# Mutational analysis of a minibinder against a MarR family regulator

The target was a DNA-binding MarR family transcriptional regulator from Actinomycetota.

Target sequence: MYDGGMTAKNDRTGGDERGTAFRINRNSVRSLSPTYADAFLGLVRAGEQLERTLDSELRRAHGIGLRGFEVLLHLGVFSPDGRLPLTQLTVQAPLSQSRMSRLVAELERDGLVSRETDERDTRAVKVAITEEGLGLLRAAQDTHYDGLERHLFSRLTRDDIAQLAKVTRKLLRRVDDEGAGSRGA

Starting minibinder: MFKEKKFQKVFSKEFLEKAQKQFDLFEKGKLNKKEKKELKEQVKKVVRKMYDHLTKGELYALGDVLNAK

All structures and outcomes below came from computational prediction and may differ from what an experiment would show.

## The end of helix 3 and helix 1

Trial 1 made H53N in binder helix 3, where the histidine hydrogen-bonded to target D177. The mutation was predicted to be neutral, and the starting sequence remained the best design so far. N53 lost that bond and only grazed target R174, suggesting that the bond contributed little.

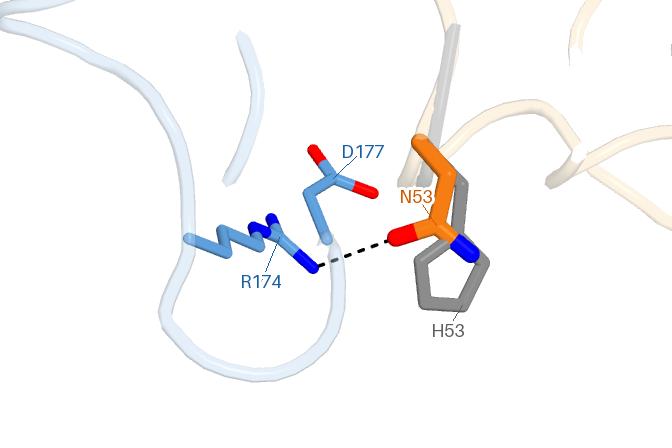
H53N near target R174 and D177, with the old side chain in gray, the new one in orange and target residues in blue. Throughout, dashed lines are the polar contacts of just the one model drawn; the description keeps to bonds found in a majority of the models.

Trial 2 introduced K9V in helix 1, replacing a lysine that brushed target E178, G179 and A180. Predicted affinity was essentially unchanged, and the mutation was not kept. V9 made no lasting contact, so this site was probably peripheral.

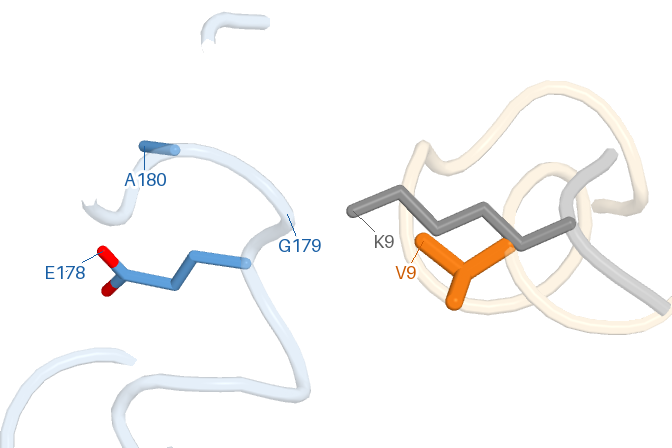
K9V with target E178, G179 and A180.

## Helices 3 and 4 around target F78 and Q92

Trial 3 combined K44M+L59A. Binder K44 in helix 3 had rested against target P80, and L59 in helix 4 against target F78. The pair scored far below the best design so far and was discarded. No reliable binding arrangement was predicted. Alanine may have left a gap beside the F78 ring, although K44M could also have contributed.

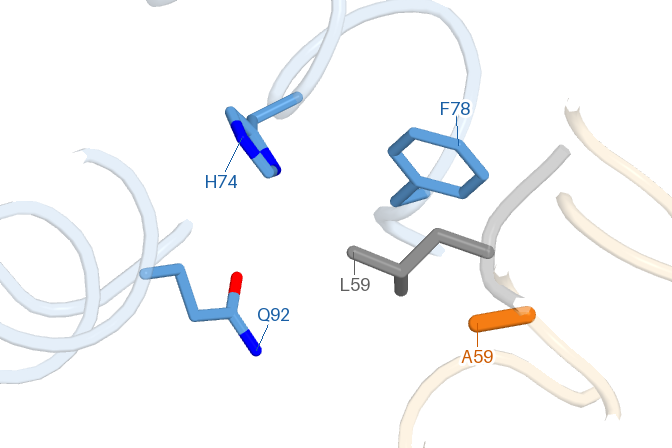
L59A with target H74, F78 and Q92.

Trial 4, Y51L+L59T, altered that leucine along with a helix 3 tyrosine. Binder Y51 had contacted target L84, Q88 and Q92, hydrogen-bonded to H74, and bonded to Q92 through its backbone. Predicted affinity fell sharply, and both mutations were dropped. The binder again could not be placed with confidence. Leucine lacks tyrosine's ring and hydroxyl, and threonine offers less nonpolar surface than leucine, so either could have been responsible.

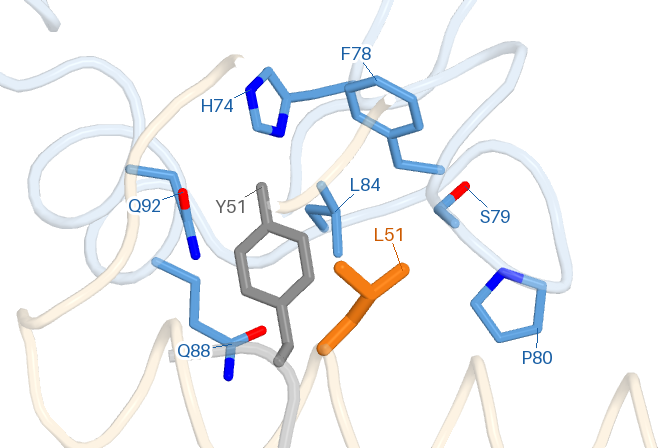
Y51L, overlaid on the earlier design's pose, with target H74, F78, S79, P80, L84, Q88 and Q92.

Trial 5 changed the same tyrosine and its neighbor, which lay against target V91, with Y51H+D52L. The combination was predicted to be strongly deleterious and was rejected. H51 kept the tyrosine's main contacts and added a hydrogen bond to target Q88, while L52 touched both Q88 and V91. However, binder L54 lost its backbone hydrogen bond to target Q92. One or both mutations may have shifted the loop between helices 3 and 4.

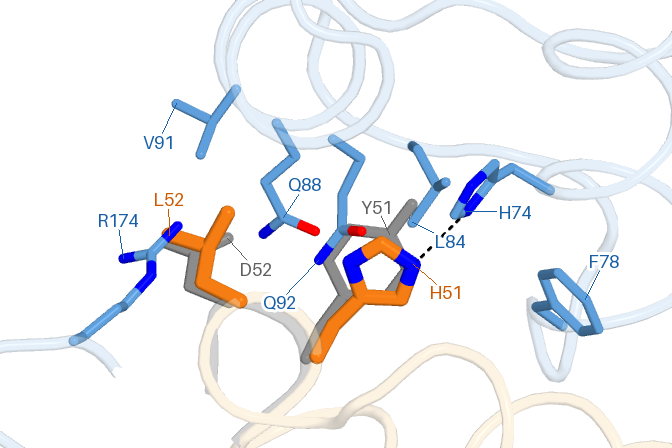
Y51H+D52L with target H74, F78, L84, Q88, V91, Q92 and R174.

## Charged positions in helices 2 and 3

Trial 6, D24E+K45E, changed binder residues in helices 2 and 3 that had no consistent contact with the target. The variant scored level with the best design so far and was not adopted. Neither glutamate engaged the target, which probably explained why even a charge reversal was tolerated.

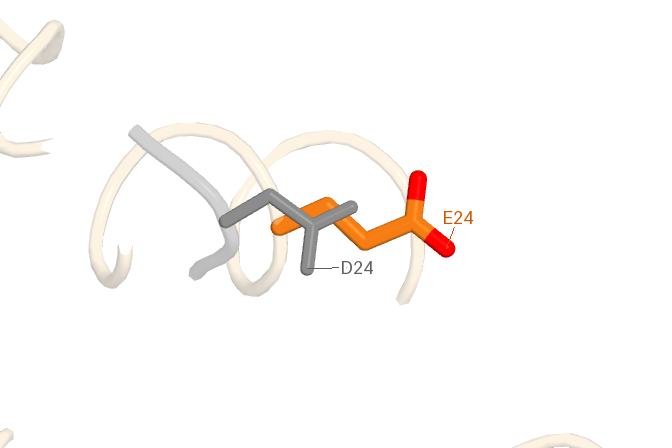
D24E, with no target residue close enough to be drawn.

In trial 7, R48L replaced a helix 3 arginine that lay against target P80. Predicted affinity fell, so the arginine stayed. L48 still touched P80, and the contacts offered no clear explanation. The longer reach or positive charge of arginine may have mattered.

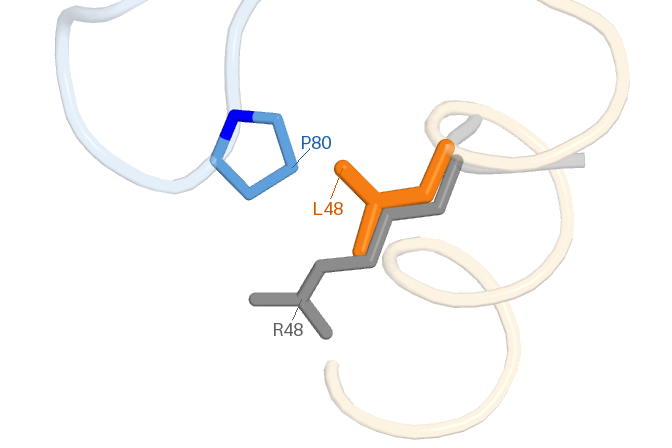
R48L with target P80.

## Helix 4 and target residues L73 to P80

Trial 8 made Y60W+N67L in helix 4. Binder Y60 had contacted target L73 and F78, and N67 had hydrogen-bonded to the backbone of target V77. The variant scored far below the best design so far and was set aside. W60 kept the tyrosine's partners, whereas L67 lay against V77 without the hydrogen bond. Losing that bond was a plausible cause, but the bulkier tryptophan could not be excluded.

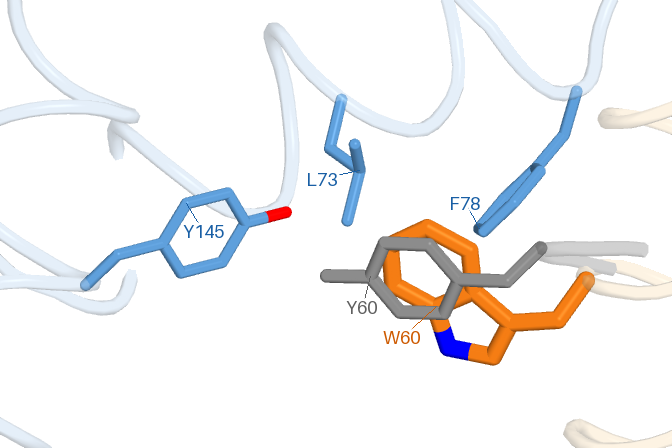
Y60W with target L73, F78 and Y145.

Trial 9 tested L66F at a helix 4 position that touched target P80. The mutation was predicted to be neutral and was not carried forward. F66 spread across target V77, F78, S79 and P80, and binder K56 gained a packing contact with target H74. The site apparently had room for a ring, but broader contact brought no predicted advantage.

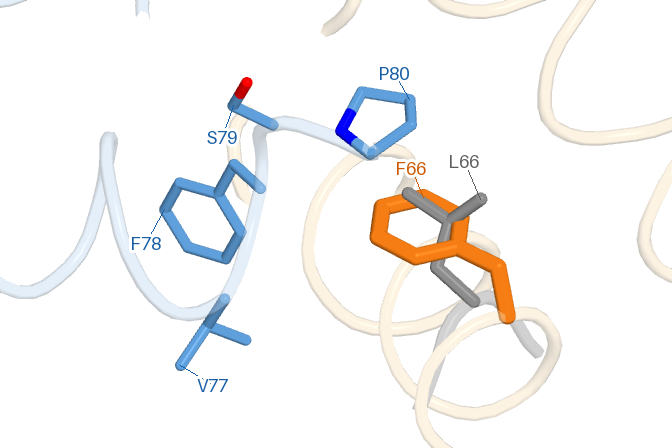
L66F with target V77, F78, S79 and P80.

Trial 10 replaced the same P80-contacting leucine with L66V. This variant scored below the best design so far, and leucine was retained. V66 still reached target P80, and binder Y51 gained contact with target F78. Given the phenylalanine result, valine may have been too short to cover the site well, or its β-branching may have disfavored the helix.

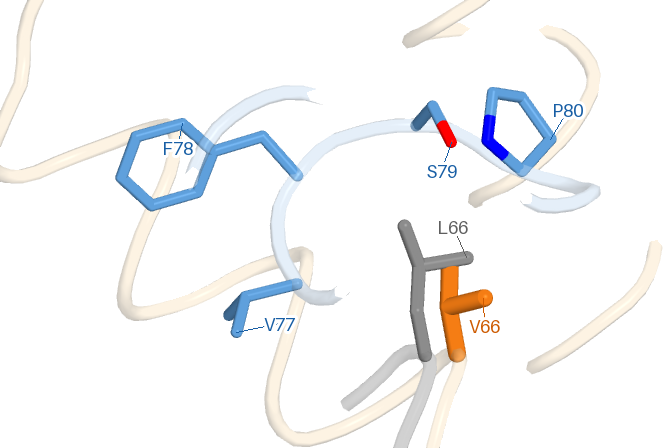
L66V with target V77, F78, S79 and P80.

Trial 11 made N67D alone, at the asparagine bonded to the target V77 backbone. Predicted affinity dropped steeply, and the mutation was rejected. The prediction yielded no dependable complex. Aspartate resembles asparagine in shape but is negatively charged and cannot donate a hydrogen bond. The asparagine amide therefore probably served as a donor to the V77 carbonyl, a role that leucine in trial 8 could not fill either.

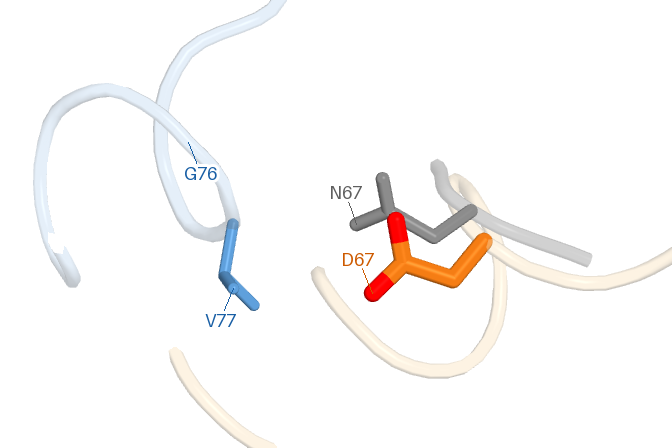
N67D, overlaid on the earlier design's pose, with target G76 and V77.

Trial 12, K56F+N67P, changed that asparagine together with a helix 4 lysine that hydrogen-bonded to target H74 and the Q92 backbone. The pair was predicted to be deleterious and was not kept. F56 only skimmed target Q92 and L172, and P67 lost steady contact altogether. The result fitted a need for the V77 bond, though the effects of the two mutations were not separated.

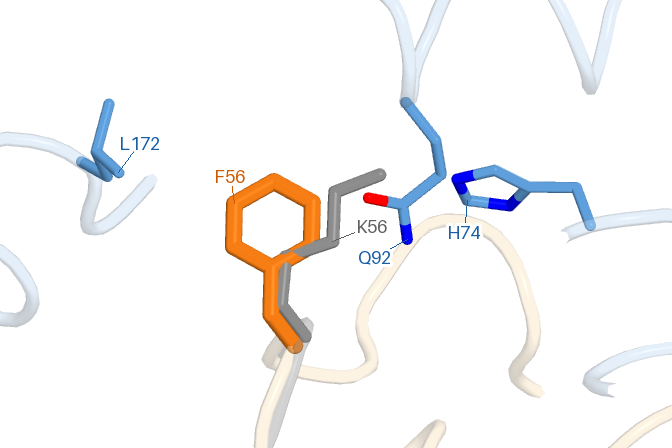
K56F with target H74, Q92 and L172.

## The helix 3–helix 4 junction and the chain ends

Trial 13 combined E4D+D52Y. Binder E4, in the N-terminal loop, had no persistent target contact, while D52 touched target V91. Predicted affinity fell by a large margin, and the pair was discarded. D4 stayed out of the interface and Y52 still touched V91, so the contacts did not account for the loss. A poor fit of the large ring seemed the likelier cause, though it was not tested alone.

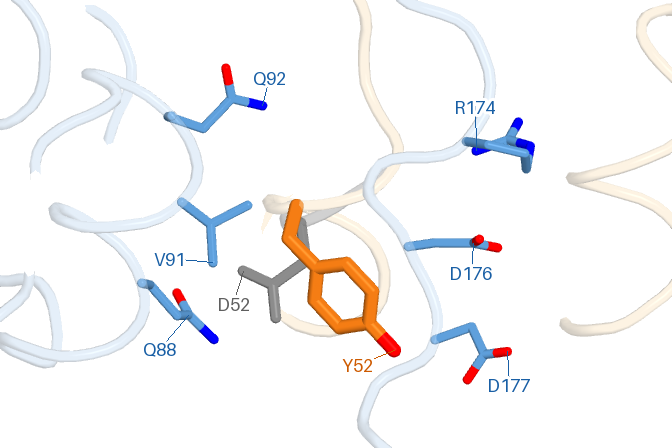
D52Y with target Q88, V91, Q92, R174, D176 and D177.

Trial 14 made the single mutation D52V at the same position beside target V91. It was predicted to be beneficial, and the variant became the best design so far. V52 contacted target Q88 as well as V91, although binder Y60 lost contact with target L73. A compact nonpolar group probably suited V91 better than a carboxylate did. Leucine had reached the same partners in trial 5, but was larger and was accompanied by Y51H.

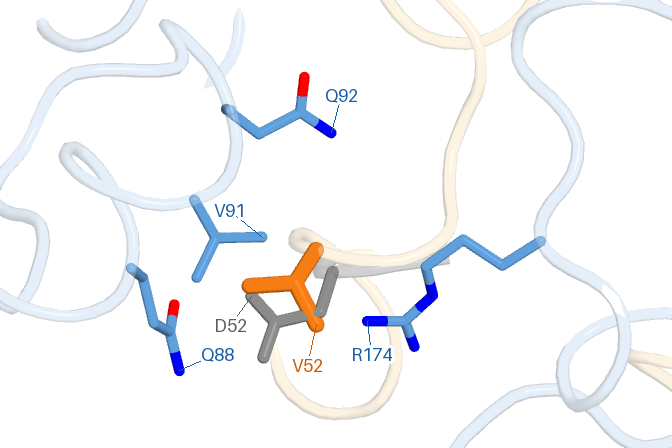
D52V with target Q88, V91, Q92 and R174.

Trial 15 added M50L to the D52V design, at a helix 3 position that did not reliably touch the target. Predicted affinity held about steady, and methionine was retained. L50 also stayed clear of the target, as might be expected for a conservative exchange outside the interface.

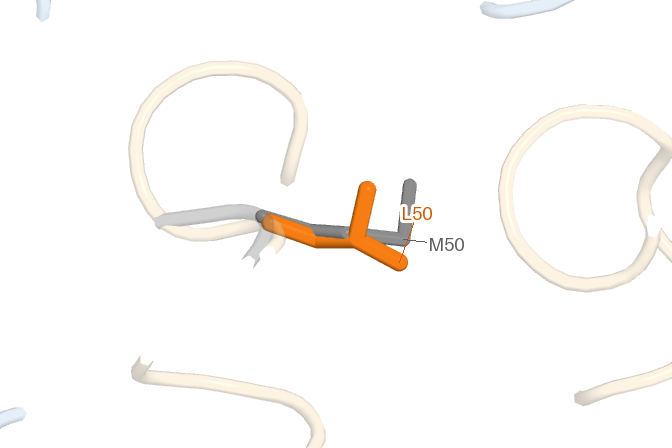
M50L, with no target residue near enough to be shown.

Trial 16 added K56P+K69E to the D52V design. Binder K56 had hydrogen-bonded to target H74 and the Q92 backbone, while the C-terminal K69 had no stable partner on the target. The variant scored above the best design so far, and both mutations were kept. Neither new residue maintained target contact, but binder Y60 gained a hydrogen bond to target Y145. The lysine's bonds thus appeared dispensable. Proline, which often suits the first turn of a helix, may have steadied helix 4, but an effect of the K69E charge reversal could not be ruled out.

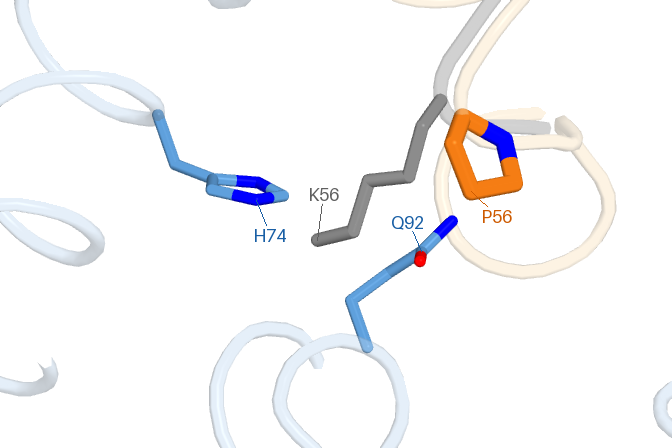
K56P with target H74 and Q92.

## The interface as a whole

The best design overall carried D52V+K56P+K69E. It scored far above the starting design, and its interface was predicted with confidence.

Best design: MFKEKKFQKVFSKEFLEKAQKQFDLFEKGKLNKKEKKELKEQVKKVVRKMYVHLTPGELYALGDVLNAE

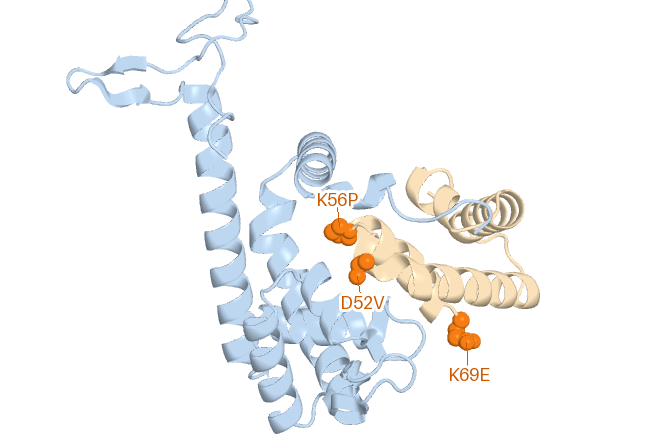
The whole final complex, with the target in pale blue, the binder in pale orange and side chains that differ from the start as orange spheres.

The predictions favored an interface carried by binder helices 3 and 4. The clearest single-mutation evidence supported asparagine at binder position 67, bonded to the target V77 backbone, and a compact nonpolar valine at 52, against target Q88 and V91. Around target P80, where binder K44 and V47 also sat, they favored arginine over leucine at 48, and leucine or phenylalanine over valine at 66.

Evidence from paired mutations was less direct. It supported keeping binder Y51 among target H74, L84, Q88 and Q92, binder L59 against target F78, and binder Y60 between target F78 and Y145, along with the backbone bond from binder L54 to target Q92. Proline at 56 and glutamate at 69 were favored together, while binder positions 9, 24, 45, 50 and 53 tolerated the changes tried. The predictions argued against losing the hydrogen-bond donor at 67 or shortening the side chain at 66 and, more tentatively, against shrinking 51 or 59 or placing a bulky ring at 52.